Nanobody variants against RNA polymerase subunit Rpo4

The target is DNA-directed RNA polymerase subunit Rpo4.

Target sequence: MEQVKKSQPISLAEVKEILEKEDAEKMDQIQRWTYDYVTKFAKVEAKAAKKIKQELKKECGLTEEEAVEIVNIMPSSLAELRAFTFGWKKLILAETLEKILNILKGNS

Starting nanobody (VHH), numbered sequentially along the chain: QLQLVESGGGLVQAGGSMRLSCAASGSISNDFMGWHRQAPGKQRELVAAIGPGATYYDDSVKGRFTISRDNTKNTVYLQMNSLKVEDTAVYYCARWTLSNILKTYWGQGTQVTVSS

Predicted structure:
Amino acid sequence: MEQVKKSQPISLAEVKEILEKEDAEKMDQIQRWTYDYVTKFAKVEAKAAKKIKQELKKECGLTEEEAVEIVNIMPSSLAELRAFTFGWKKLILAETLEKILNILKGNS
Amino acid sequence: QLQLVESGGGLVQAGGSMRLSCAASGSISNDFMGWHRQAPGKQRELVAAIGPGATYYDDSVKGRFTISRDNTKNTVYLQMNSLKVEDTAVYYCARWTLSNILKTYWGQGTQVTVSS
Repeated sequence: MEQVKKSQPISLAEVKEILEKEDAEKMDQIQRWTYDYVTKFAKVEAKAAKKIKQELKKECGLTEEEAVEIVNIMPSSLAELRAFTFGWKKLILAETLEKILNILKGNS
Repeated sequence: QLQLVESGGGLVQAGGSMRLSCAASGSISNDFMGWHRQAPGKQRELVAAIGPGATYYDDSVKGRFTISRDNTKNTVYLQMNSLKVEDTAVYYCARWTLSNILKTYWGQGTQVTVSS
């Protein structure tokens, strides 16, 4: 029984890539609207999003979910990043926040 | 096991207003929600949708319909104003997520009948 299936987090750019592999004439209205949505809000291309996500997990110890949230927003300053991560209810060292920003700058 | 239950439909005079509700059995705060309608003999069509930071309206309902949601109640609404006979249809609530874009969850539908 698949009633308690946990969805894997996915970035906006990765959803865009998935939908681009579908035949555009066969997209239903939900897929088409969702494609327009992710195209509007994705901050980076899928290749960059995947690389950023993996580096955040490997080098900064972030979970998949945390990395996806970061890559969807692409914060540009320490203040923005700290405000965004404040709600994660865990201690993130200033050194780690700076490393996160460097990864984003290096791949954007 | 996610369930969507629509309510608020019924009979209304042309020019009138009606609000549909769709209660979800689980959290919808990061989900995409939509209202579709299906008139007799026609295909189900997307009328309005709401996602994080964005809304969509079909051209036939722009300015007359408003989609909104209350994440604390796990409920999405469709406020329908200036109703026309052409709005007569069964209205379905839909839910989908970015992580499972190929699967849409549907409610059972609620009938809206607009009399002239």

All structures and changes in binding described here come from computation, not from experiment.

The first variant carries I101P in the binder's CDR3, where the isoleucine rests against target L19 and T34. Computed binding goes down, and the starting design remains the parent sequence. The variant cannot be placed reliably on the target. Proline probably gives up some nonpolar contact with these helical residues while also restricting the loop's backbone.

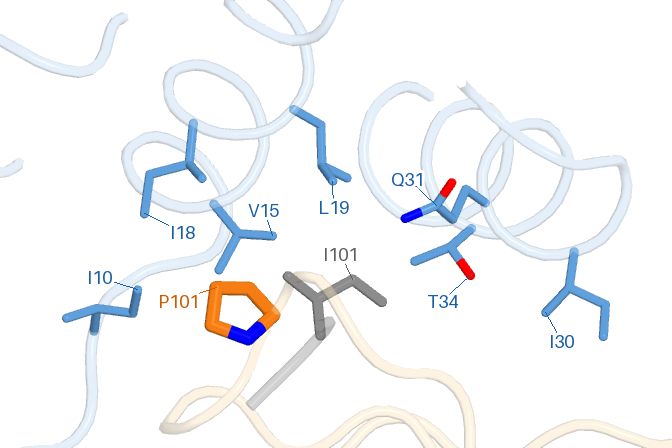
Binder mutation I101P, with the old side chain in gray, the new one in orange and target residues, including V15, L19 and T34, in blue. The close-ups each come from a single predicted structure, whose polar contacts are dashed; the text counts only contacts that most of the models share.

P52I changes a CDR2 proline whose backbone hydrogen bonds to target Y37. This variant is a poorer predicted binder than the parent sequence, and its position on the target is uncertain. Isoleucine could make the same backbone bond in principle, so the proline ring may matter for shaping the loop.

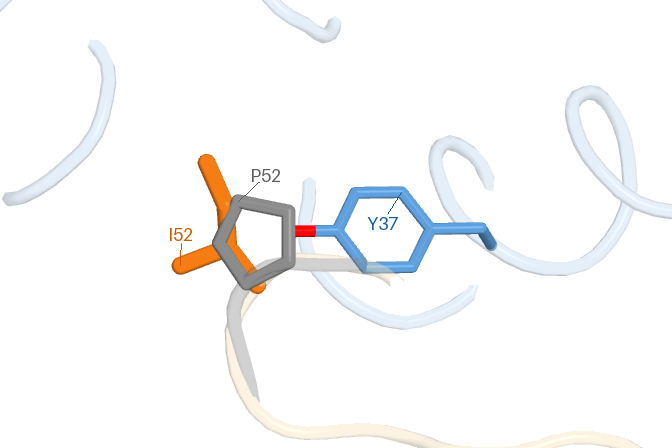
P52I beside target Y37, with the variant laid onto the parent's pose.

In CDR1, F32H replaces a phenylalanine that lies against target W33 and Y37. The variant scores below the parent sequence. No dependable model of the complex emerges, but a smaller, more polar ring is plausibly a poorer partner for two large aromatic side chains.

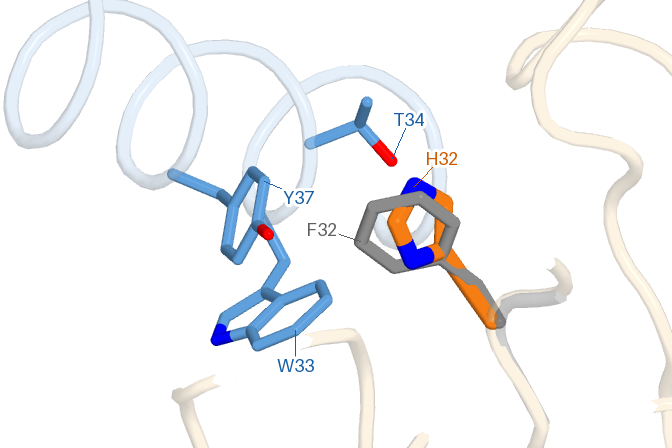
F32H laid onto the parent's pose, with target W33, T34 and Y37.

F32Y adds a hydroxyl to that same ring next to target W33 and Y37. Predicted binding is reduced, and the new contacts cannot be assigned with confidence. Aromatic character alone seems insufficient here: the hydroxyl may lack either room or a hydrogen-bonding partner.

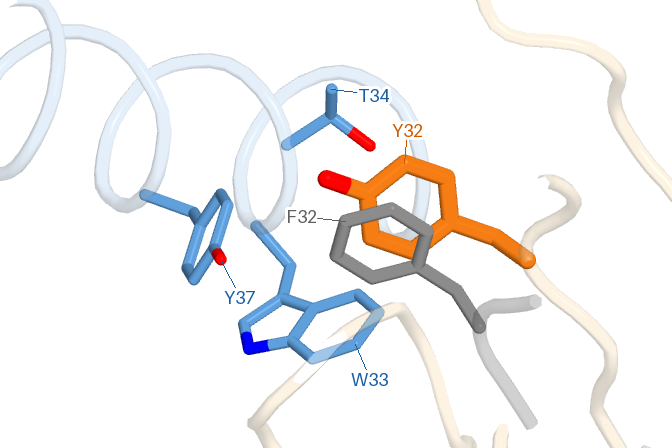
F32Y with target W33, T34 and Y37.

Back in CDR3, I101W puts tryptophan in place of the isoleucine touching target L19 and T34. Computed binding goes down, so the parent sequence is still the starting design. The variant has no well-defined binding geometry. Taken with the proline result, this suggests a site that suits a medium-sized aliphatic side chain and has little space for an indole.

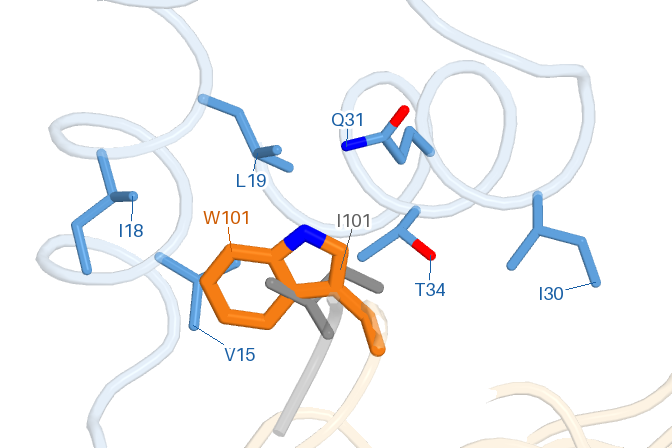
I101W among target V15, I18, L19, I30, Q31 and T34.

G53R gives a long, charged side chain to a CDR2 position where glycine only grazes target F41. Predicted binding is improved, and this variant becomes the parent sequence. The binder shifts on the target, and its R53 lies against target Y37 and F41 while hydrogen bonding to Y37 through its backbone. The gain probably comes from covering aromatic surface that glycine leaves open, something arginine can do with its hydrocarbon stem and flat guanidinium group.

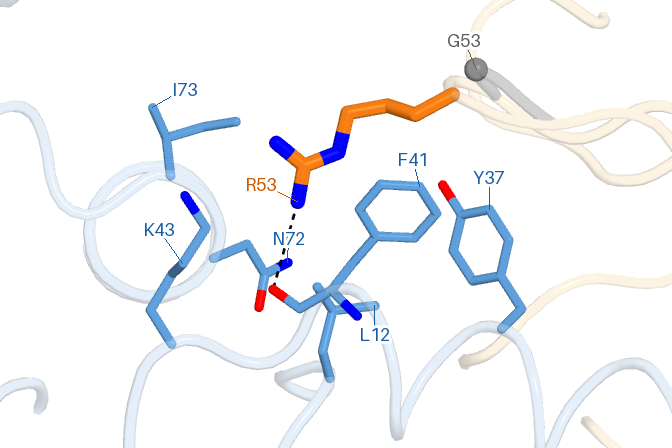
G53R with target Y37, F41 and K43, along with L12, N72 and I73.

One position along, A54W enlarges a binder alanine that also contacts target Y37 and F41. The variant scores far below the parent sequence, which now carries R53, and finds no convincing placement. The methyl group likely fits closely against the two rings, so a tryptophan would push CDR2 away from them.

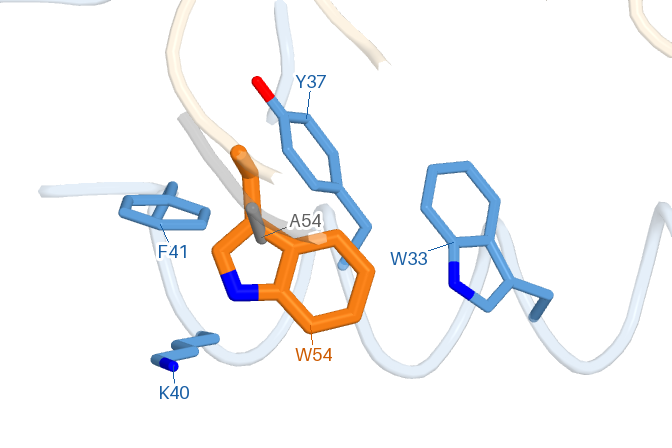
A54W with target W33, Y37, K40 and F41.

R95G removes the side chain from a binder arginine at the base of CDR3 that has no persistent contact with the target. Computed binding goes down sharply, and the complex is no longer modelled with confidence. Direct contacts do not explain this. One possibility is that a substantial side chain here supports the loop, whereas glycine leaves it too flexible.

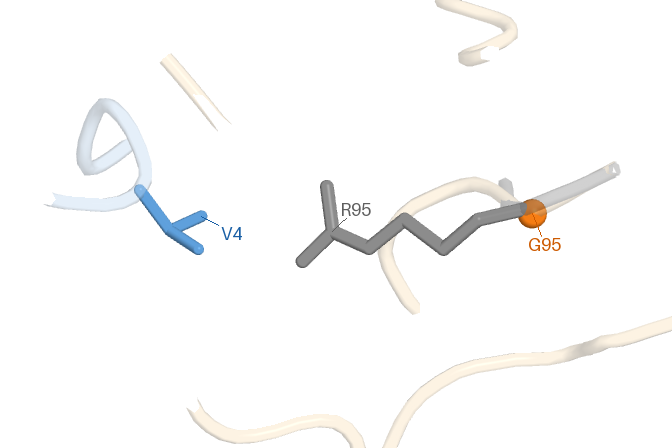
R95G laid onto the parent's pose, with target V4.

F32I exchanges the CDR1 ring that meets target W33 and Y37 for a branched aliphatic group. The result is a much poorer predicted binder, with no trustworthy arrangement on the target. Since histidine and tyrosine also lose ground, the position appears to favor a side chain that is both flat and fully nonpolar.

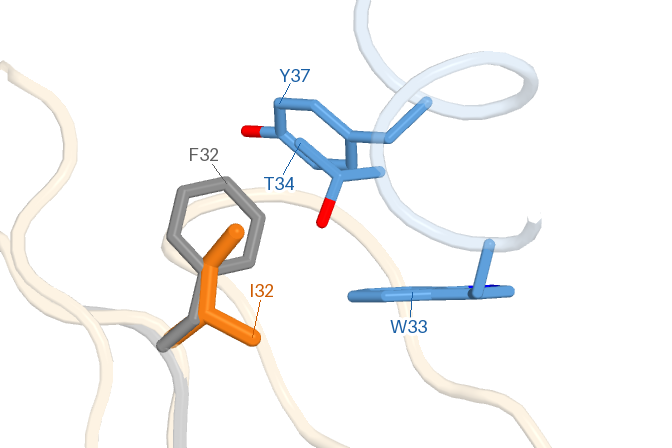
F32I laid onto the parent's pose, next to target W33, T34 and Y37.

R53V shortens the binder residue that covers target Y37 and F41 and bonds to Y37 through its backbone. Predicted binding is reduced. Valine keeps the hydrogen bond and the F41 contact but no longer packs against Y37. The binder also moves: its S29 hydrogen bonds to target E69, and its N30 bonds to the backbone of target E65 and touches target V68, while its L46 stops packing against target Q29. The added contacts apparently do not make up for the lost packing.

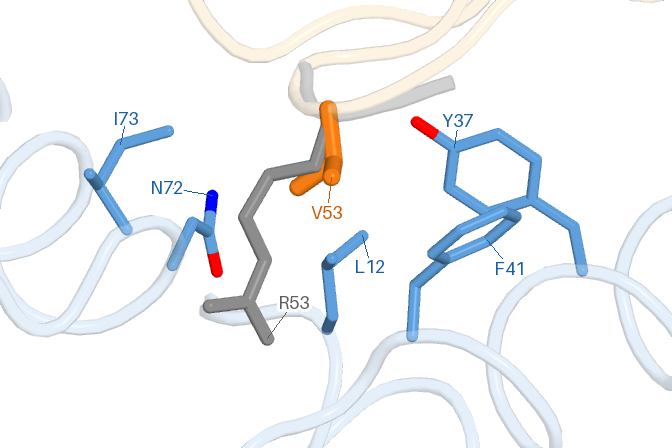
R53V with target L12, Y37, F41, N72 and I73, the parent binder laid onto the new pose.

In CDR3, S99L replaces a serine that hydrogen bonds to the backbone of target Q8. This variant scores below the parent sequence. Leucine leans on target Q8 and P9, but the hydrogen bond is gone. This target loop seems better served by a small polar partner for its backbone than by extra nonpolar bulk.

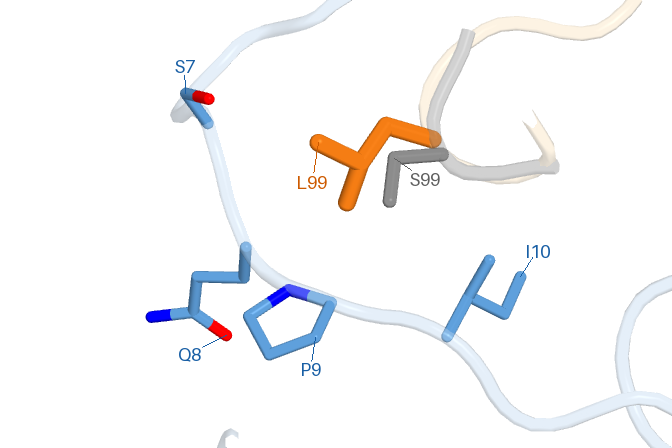
S99L beside target S7, Q8, P9 and I10.

P52I is now tried with R53 present, a background in which the binder's proline makes only marginal contact with target Y37. Computed binding goes down by a large margin, and the binding geometry is unresolved. So light a contact hardly accounts for the loss, which fits the idea that proline holds CDR2 in shape for its neighbors.

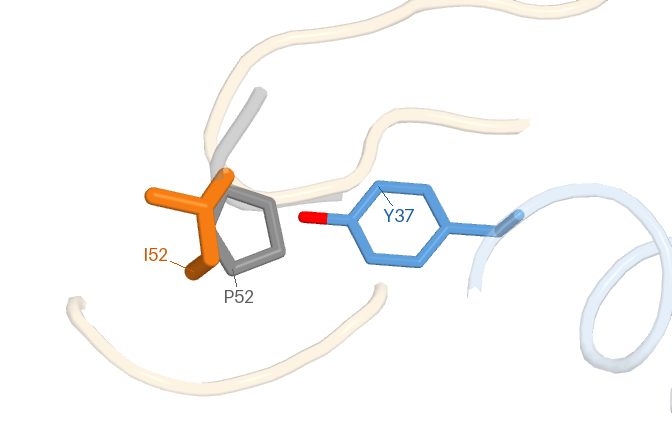
P52I laid onto the pose of the R53-containing parent, with target Y37.

R53I substitutes isoleucine for the binder arginine lying across target Y37 and F41. It is a poorer predicted binder, and the parent sequence keeps R53. Isoleucine retains the backbone bond to Y37 and touches target L12 and F41, but loses the packing against Y37. Binder S29 and N30 gain the same contacts as in the valine variant, while binder L46 loses both its packing and its backbone hydrogen bond with target Q29. Both branched residues may lack the reach to cover the two target rings together.

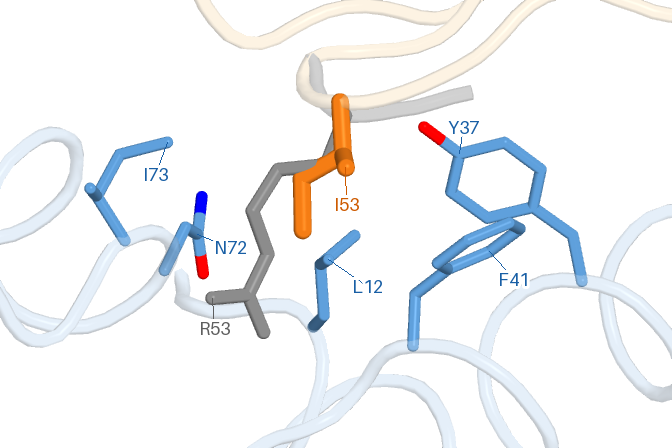
R53I with target L12, Y37, F41, N72 and I73, the parent binder laid onto the new pose.

R95Y places an aromatic residue at the base of CDR3, where the binder's arginine has no lasting target contact. Computed binding goes up, and the parent sequence now carries both G53R and R95Y. Tyrosine makes no consistent contact either, so the interface offers no direct explanation. Given the large loss with glycine, a bulky side chain may brace CDR3, and tyrosine may do so better than arginine.

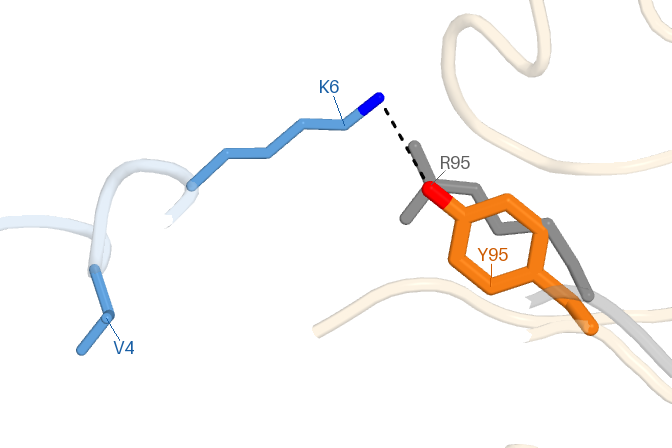
R95Y with target V4 and K6.

L102F alters a CDR3 leucine that only brushes target Q31. The variant scores above the parent sequence and replaces it. Phenylalanine sits against target I18, L19, E22 and Q31. Its broader ring likely reaches nonpolar surface that leucine misses, extending the patch already held by binder I101.

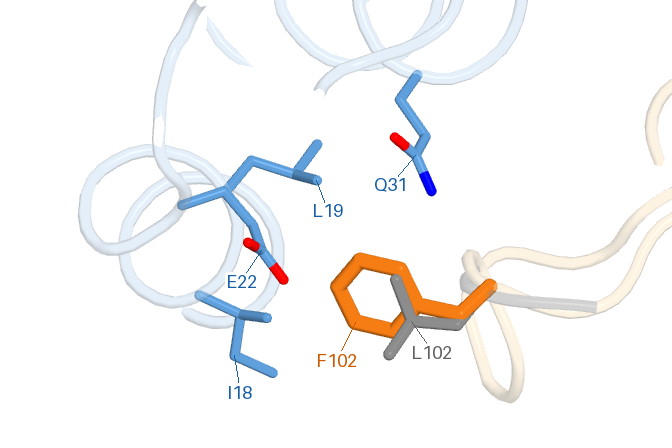
L102F with target I18, L19, E22 and Q31.

Y56W swaps one aromatic for another at a CDR2 position that contacts target W33. Predicted binding is essentially unchanged, and the parent sequence retains Y56. Tryptophan meets the same target residue and picks up no others, which suggests that the larger ring adds little.

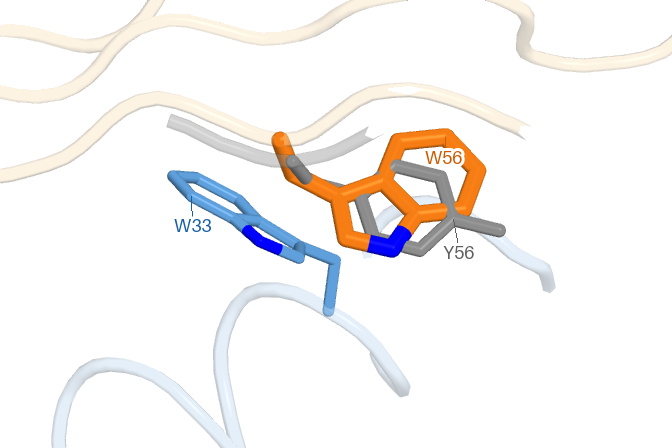
Y56W next to target W33.

The best design overall combines G53R, R95Y and L102F. It is a far better predicted binder than the starting nanobody, and its interface is modelled with confidence.

Final sequence: QLQLVESGGGLVQAGGSMRLSCAASGSISNDFMGWHRQAPGKQRELVAAIGPRATYYDDSVKGRFTISRDNTKNTVYLQMNSLKVEDTAVYYCAYWTLSNIFKTYWGQGTQVTVSS

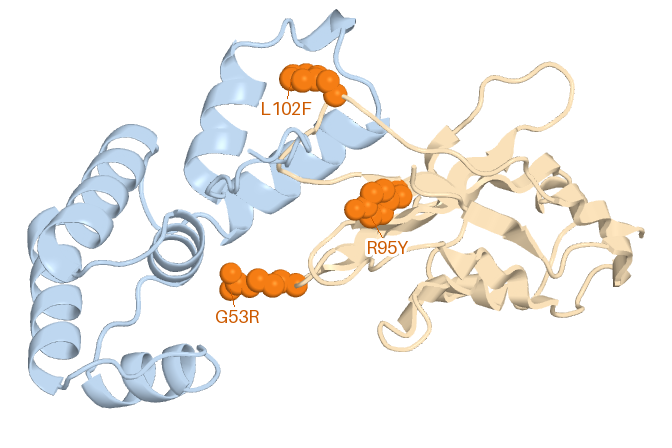
The whole final complex, with the target in pale blue, the binder in pale orange and the side chains from G53R, R95Y and L102F as orange spheres.

The predictions favor a binder that covers the target's helical residues I30, W33, Y37 and F41 with closely fitted side chains. On the binder, that means phenylalanine at 32, proline at 52, a small alanine at 54, and tyrosine or tryptophan at 56. At 53, arginine is preferred to glycine, valine and isoleucine, probably for its reach, even though it sits near the like charge of target K43. Binder W96 touches target I30 and W33 and hydrogen bonds to T34, binder H36, T104 and W106 surround target I30, and binder L46 engages target Q29. These supporting positions are not varied, so their preferences are untested.

Around target I18 and L19, the predictions favor nonpolar CDR3 residues, with isoleucine at 101 and phenylalanine at 102. They also favor serine at binder position 99 as a partner for the backbone of target Q8, and tyrosine at binder position 95 despite its lack of a steady contact. The changes to avoid in the binder are polar rings or isoleucine at 32, loss of the proline at 52, tryptophan at 54 or 101, proline at 101, leucine at 99 and glycine at 95. Added bulk helps computed binding at 53 and 102, where the original residue scarcely reaches the target, and is neutral or harmful where a side chain already fits against it.